The target is a bacterial DUF4298 domain-containing protein. Its binding site is a helical surface of hydrophobic, polar and charged side chains, here paired with a 91-residue minibinder. All structures and changes in binding are computed, not measured.

Target sequence: MTNERLEHIKRMEAVLNKAELFFEEAERFLQQWENLYSDMKELETYYYSTQWKKDVQASNRNEIPTEIPHGVLSEDLIYNALGTQQCTAIAFLKHITKIIAKE

Starting binder: SRRDAMARLIREAIGEIERVVEAAREGVEISPEDLALFKRAARLAARLMESEGEALAEYGDRPADREFAEILRRAAERIEELIDEIEEIYR

Modelled complex:
């Protein structure tokens, strides 16, 4: 058994270990994202609600204390987060689909 | 528009899922682990579409809001139908 063959085996073992850990992490990430679902739903419901419109008007009248972060009242931040979530979900699905279909 | 871009992405995603179903119908093997990951990802995407569709249908006050809500609802329904078909094939 040559040293070159032994080093190749070591490299392949390292690649295998990295792959196994990556896909375990991918599974945990998807579970964490599924658990985030109710929080994202709360943001979505708020953004489309009449209460959000009232809170934006209060912010425009400087009624919200400056020490309270209120980026959620900007026109775009919740909307952009919802869009990013959907685009990310579709990107993951398309990637997984190509791997499964061996394209 | 941003909604138009999203609708196109959704249509493309459904097309990719349809190709997986067609491959399954033709007897392509998919490991149980790969199938489980695929189904979880597809269901998450469908749940997100359904959630925004429900919010727009309940709180949206413009014709465009109702139109986009219907696009999201139909897309989520279609994805769930495709997942059901894959589950039947590999049952």
């Amino acid at each position: 058994m040559t040293n070159e063959r032994l080093e190749h085996i070591k490299r392949m073992e390292a690649v295998l270990n990295k792959a196994e850990l990556f896909f375990e992490e991918a599974e945990r990430f998807l579970q964490q994202w599924e658990n985030l679902y109710s929080d994202m739903k709360e943001l979505e419901t708020y953004y489309y609600s009449t209460q959000w419109k009232k809170d934006v008007q209060a912010s425009n009248r400087n009624e919200i204390p400056t020490e309270i972060p209120h980026g959620v009242l900007s026109e775009d931040l919740i909307y952009n987060a919802l869009g990013t979530q959907q685009c990310t979900a579709i990107a993951f699905l398309k990637h997984i689909t190509k791997i499964i279909a061996k394209e | 528009s941003r909604r138009d871009a999203m609708a196109r992405l959704i249509r493309e995603a459904i097309g990719e899922i349809e190709r997986v179903v067609e491959a399954a119908r033709e007897g392509v093997e998919i490991s149980p682990e790969d199938l489980a990951l695929f189904k979880r990802a597809a269901r998450l995407a469908a749940r997100l579409m359904e959630s925004e569709g429900e919010a727009l249908a309940e709180y949206g006050d413009r014709p465009a809001d109702r139109e986009f809500a219907e696009i999201l609802r139909r897309a989520a329904e279609r994805i769930e139908e495709l997942i059901d078909e894959i589950e039947e094939i590999y049952r």

Each variant is compared with its parent, the best design so far. Mutations always refer to the binder.

A41V with A45T is predicted to make the binder far more potent. On helix 2, A41 only grazes target I96, whereas valine packs against target F92, L93 and I96. Position 45 stays in light contact. Filling the hydrophobic patch probably explains the gain, though neither mutation is tested alone. This variant becomes the parent.

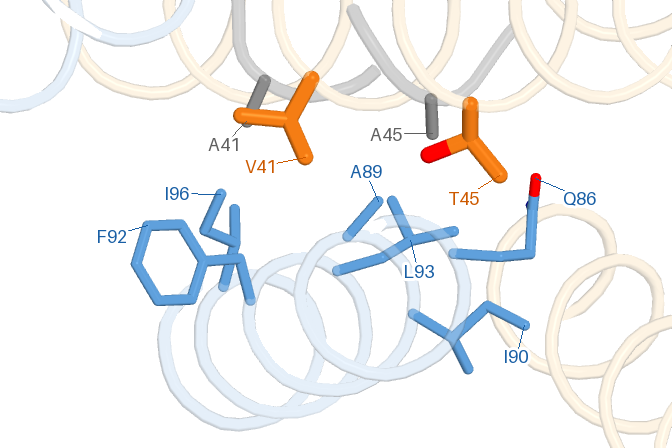
A41V and A45T (old side chains gray, new orange) beside target A89, F92, L93 and I96 (blue). Dashes in these pictures mark polar contacts in a single prediction; the text follows the consensus of the predictions, so the two can differ.

The V20Q, V41F, T45G form is expected to grip far less tightly. No reliable complex emerges, so contacts cannot explain the loss. Phenylalanine may overfill valine's space, and glycine may destabilize helix 2.

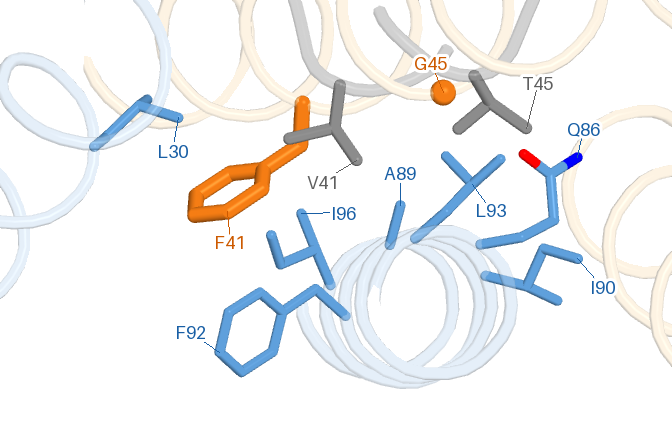
V41F and T45G beside target A89, F92, L93 and I96.

A13L with L37D sharply lowers predicted affinity, again without a trustworthy bound structure. In the parent, A13 on helix 1 meets target I90, and L37 meets target I96. Crowding at the first site or a buried charge at the second could be responsible.

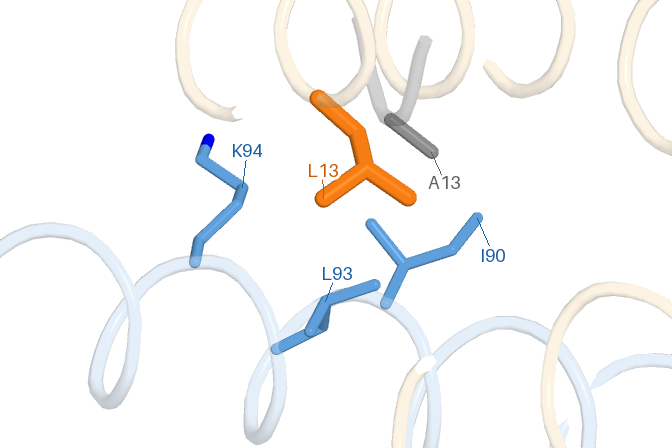
A13L near target I90, L93 and K94.

V41L with E52R greatly weakens modelled binding. Leucine keeps target F92 and I96 but loses L93. Arginine removes a like-charge pairing with target E44, yet gives up hydrogen bonds to target E44 and Y48. Fit may matter more here than charge.

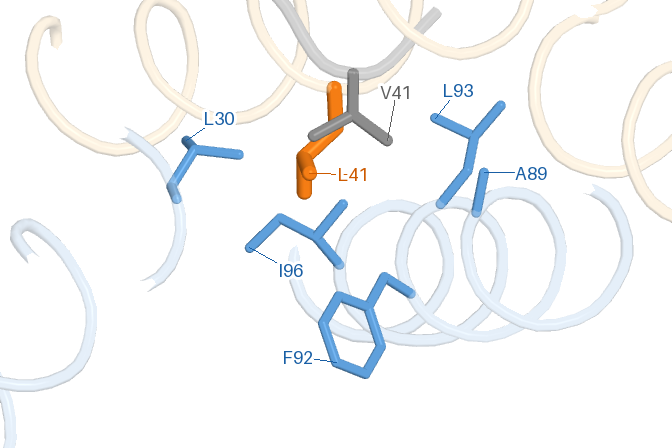
V41L near target F92, L93 and I96.

F38W, R40Y and L56V together may render the binder less potent, the prediction suggests. Tryptophan adds a hydrogen bond to target T97, and valine retains target Y48. Tyrosine hydrogen-bonds to target E34 but cannot replace arginine's salt bridges to target E27 and E34, a plausible cost.

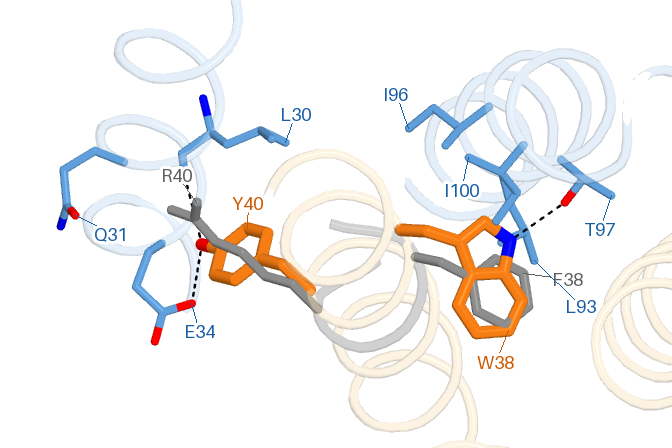
F38W and R40Y with target L30, E34, T97 and I100.

The I10M, L48A form has a weaker predicted grip. Position 10 only brushes target I90 either way. Alanine makes a backbone hydrogen bond to target Q86 but forfeits leucine's packing against target Y37, Q85 and Q86, suggesting that position 48 needs bulk.

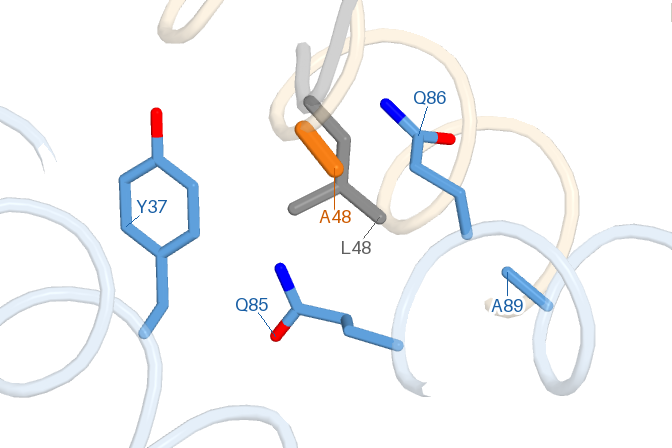
L48A beside target Y37, Q85 and Q86.

E12N with L37M leaves computed affinity about the same, and the parent is kept. Asparagine loses the salt bridge to target K94, while methionine shifts from target I96 to L30. Position 37 apparently accepts another hydrophobic chain.

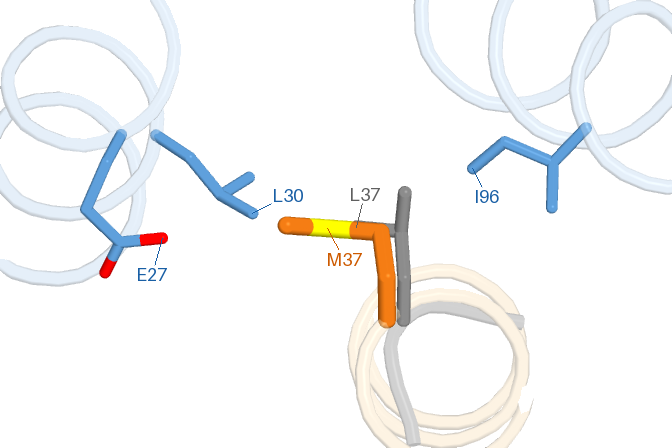
L37M among target E27, L30 and I96.

F38Y, A42N and R47M greatly weaken predicted binding. Tyrosine adds a hydrogen bond to target T97, asparagine presses against target L93, and methionine still touches target Y37 but loses the backbone hydrogen bond. Binder V41 also loses target F92. Polar groups may be costly to bury beside this hydrophobic patch.

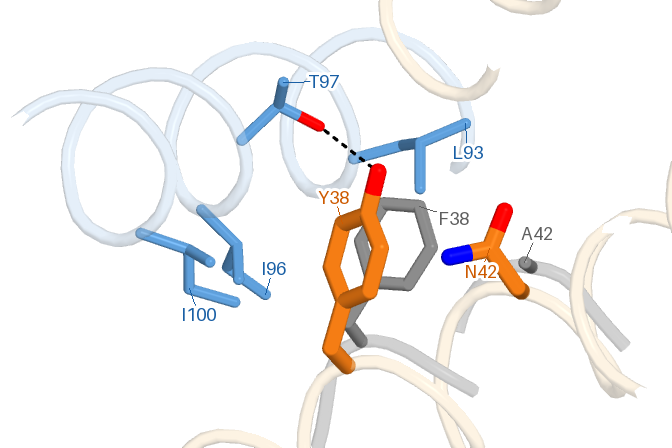
F38Y and A42N with target L93, I96, T97 and I100.

R2K with L48H is expected to make the binder less potent. Lysine keeps a hydrogen bond to target N80 but loses arginine's salt bridge to target D76 and packing against Y79. Histidine gains a hydrogen bond to target Q85 and loses target Q86. Either loss could matter.

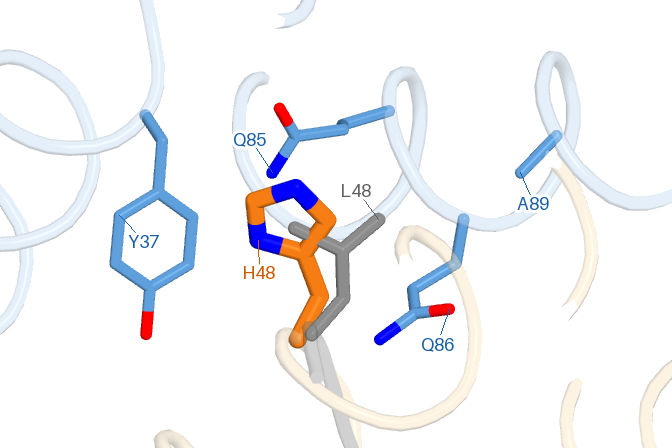
L48H beside target Y37, Q85 and Q86.

The D34N, F38H, R40Q form grips less tightly in the model. Asparagine settles against target I100, and histidine trades target L93 for a hydrogen bond to T97. Glutamine loses the salt bridges to target E27 and E34, again suggesting a role for binder R40's charge.

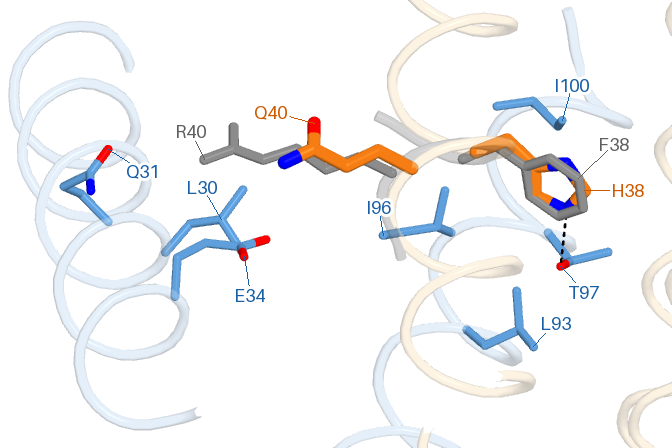
F38H and R40Q with target L30, E34, L93 and T97.

V41Q with E54Q lowers predicted affinity. Binder Q41 retains the hydrophobic contacts and hydrogen-bonds to the backbone of target A89, while position 54 loses only a glancing contact with target K41. The new bond may not repay the cost of stripping water from an amide.

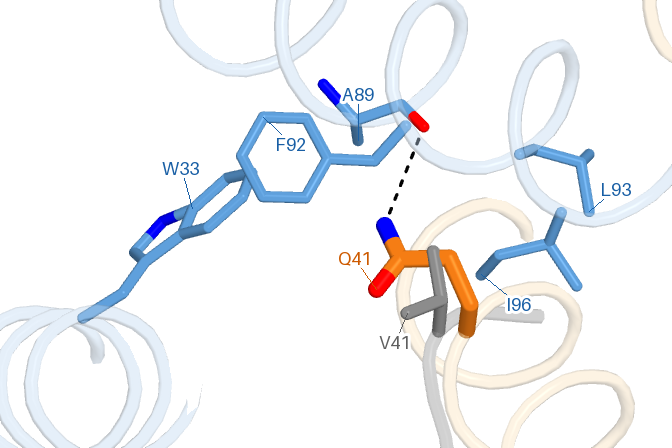
V41Q among target A89, F92, L93 and I96.

A55I with L56V greatly weakens computed binding. Isoleucine adds contact with target E44, but valine leaves target Y48. Binder S51 loses its hydrogen bonds to target K41 and E44, and binder E52 its bond to E44. Adjacent β-branched residues, which helices accommodate poorly, may unsettle this end of helix 2.

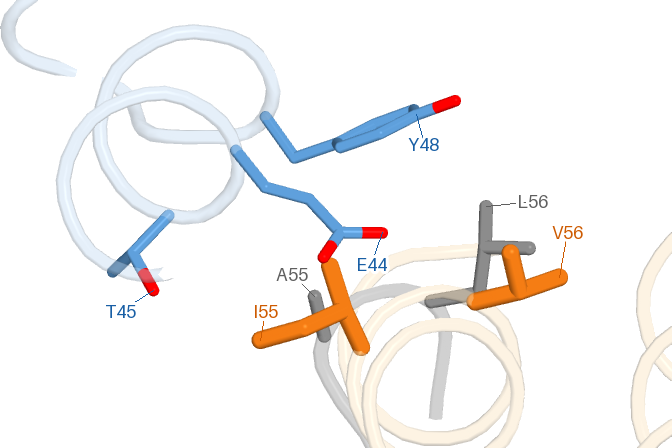
A55I and L56V near target E44, T45 and Y48.

V20Q, L44M and E54K are predicted to reduce potency. Glutamine moves from target T97 toward A101, methionine exchanges target Y37 for L30, and lysine finds no lasting partner. Altered packing may be responsible, but the contacts single out no cause.

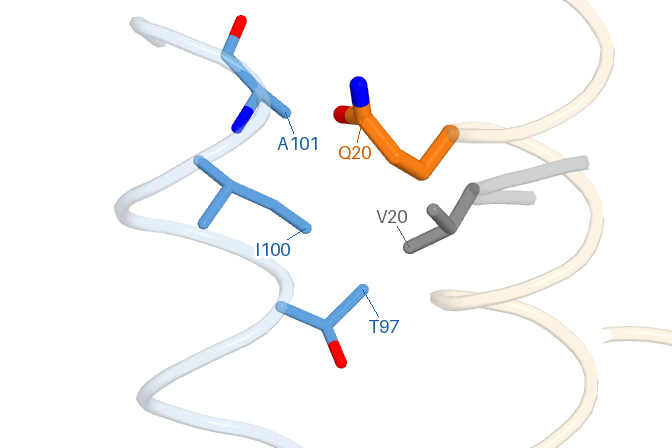
V20Q near target T97, I100 and A101.

The I17Y, I30F form is expected to grip far less tightly. The parent's I17 on helix 1 and I30 in the following loop rest against target L93 and I100, respectively. Aromatic rings may be too large here, although no dependable complex is available to confirm this.

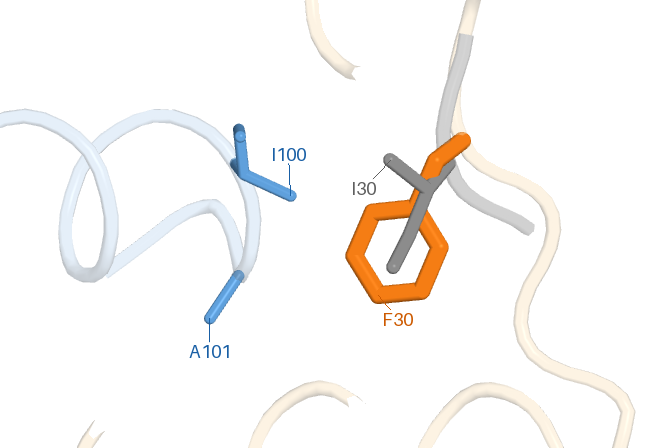
I30F beside target I100 and A101.

M6I, L48I and A55L raise predicted affinity. Position 6 moves from target Q86 to C87, position 48 keeps its partners, and leucine at 55 reaches target E44 as well as Y48. Binder L9 and I10 also gain packing against target I90. Closer packing along both helices may explain the improvement, and all three mutations pass into the new parent.

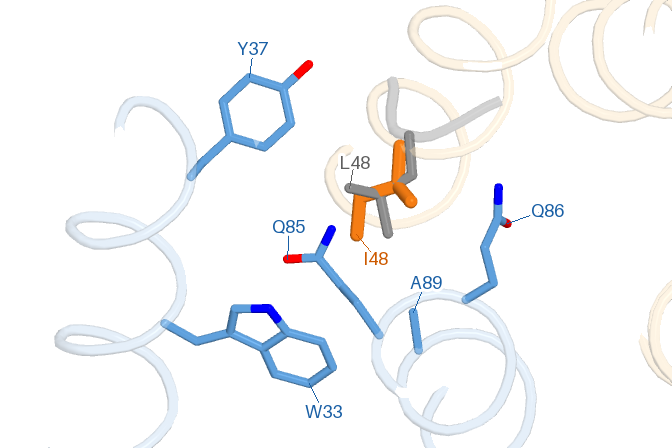
L48I among target W33, Y37, Q85 and Q86.

F38H with D61P leaves modelled binding essentially unchanged, so neither is retained. Histidine loses target L93 but gains I96 and a hydrogen bond to T97. Proline, in a loop, removes only a faint contact with target K53. This tolerance hints that F38H was not the main liability when combined with D34N and R40Q, although the parent differs.

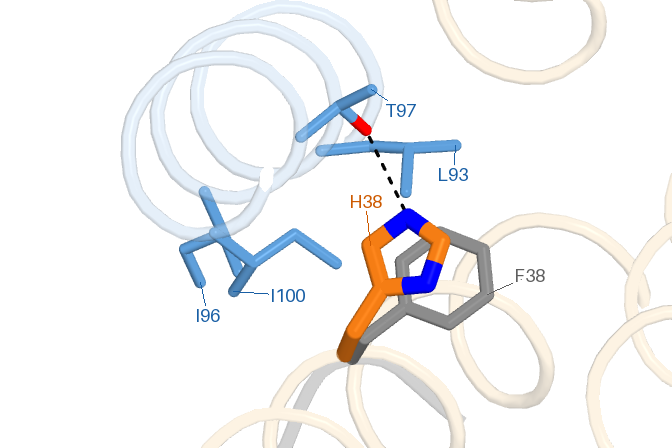
F38H with target L93, I96, T97 and I100.

L9E with M49T is predicted to render the binder more potent. Glutamate exchanges packing against target C87 and I90 for a salt bridge to target K94. Threonine exchanges target I90 for a hydrogen bond to target Q86. Both polar groups find complementary partners, which may outweigh the lost packing. This variant becomes the parent.

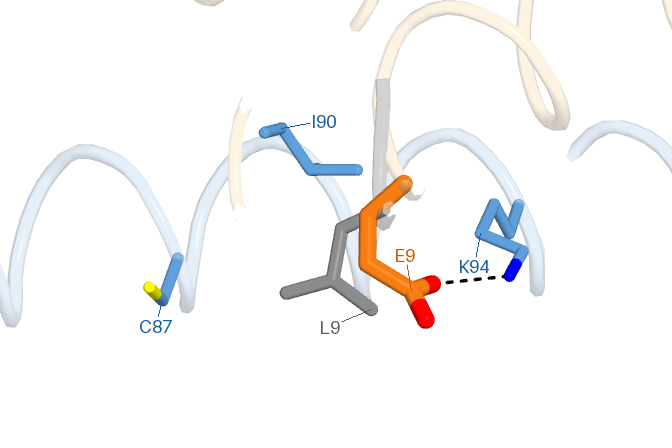
L9E near target C87, I90 and K94.

The A13G, I30T form has a weaker computed grip. Glycine loses alanine's packing against target K94, while threonine keeps target I100. Binder R2 and I6 also lose contacts, consistent with glycine loosening helix 1.

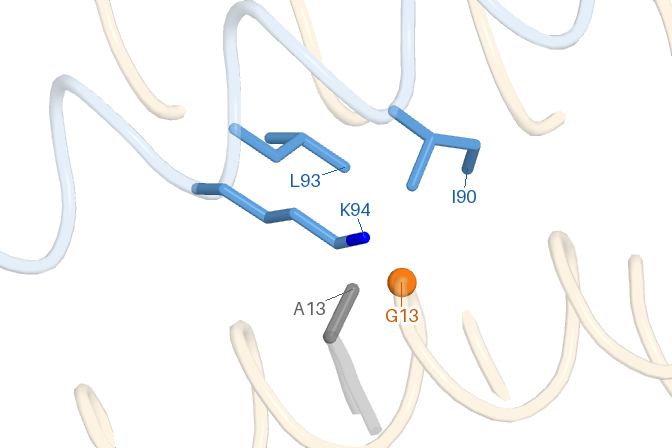
A13G near target I90, L93 and K94.

The best design overall carries M6I, L9E, A41V, A45T, L48I, M49T and A55L. Its complex is confidently modelled, and it is predicted to bind far better than the starting binder.

Final sequence: SRRDAIAREIREAIGEIERVVEAAREGVEISPEDLALFKRVARLTARITESEGELLAEYGDRPADREFAEILRRAAERIEELIDEIEEIYR

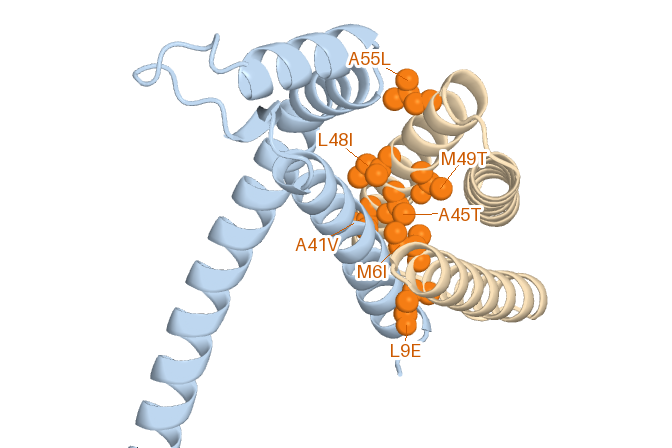
The final complex, with the target pale blue, the binder pale orange and mutated side chains as orange spheres.

For this target, the predictions favor a closely fitted hydrophobic center. Valine suits binder position 41, against target F92, L93 and I96, with nonpolar support from binder I17, I30, L37 and F38. Farther along helix 2, they favor aliphatic chains at 44 and 48 against target W33 and Y37, and leucines at 55 and 56 against target Y48.

Around that center, they favor polar groups with definite partners: binder R40 with target E27 and E34, binder E9 with target K94, binder T49 with target Q86, and binder S51 with target K41 and E44. They disfavor variants with larger or polar residues at 41, alanine at 48, an uncharged residue at 40, aromatics at 17 and 30, paired β-branched residues at 55 and 56, or glycine within the helices. Because every variant combines mutations, these preferences for individual positions remain inferences.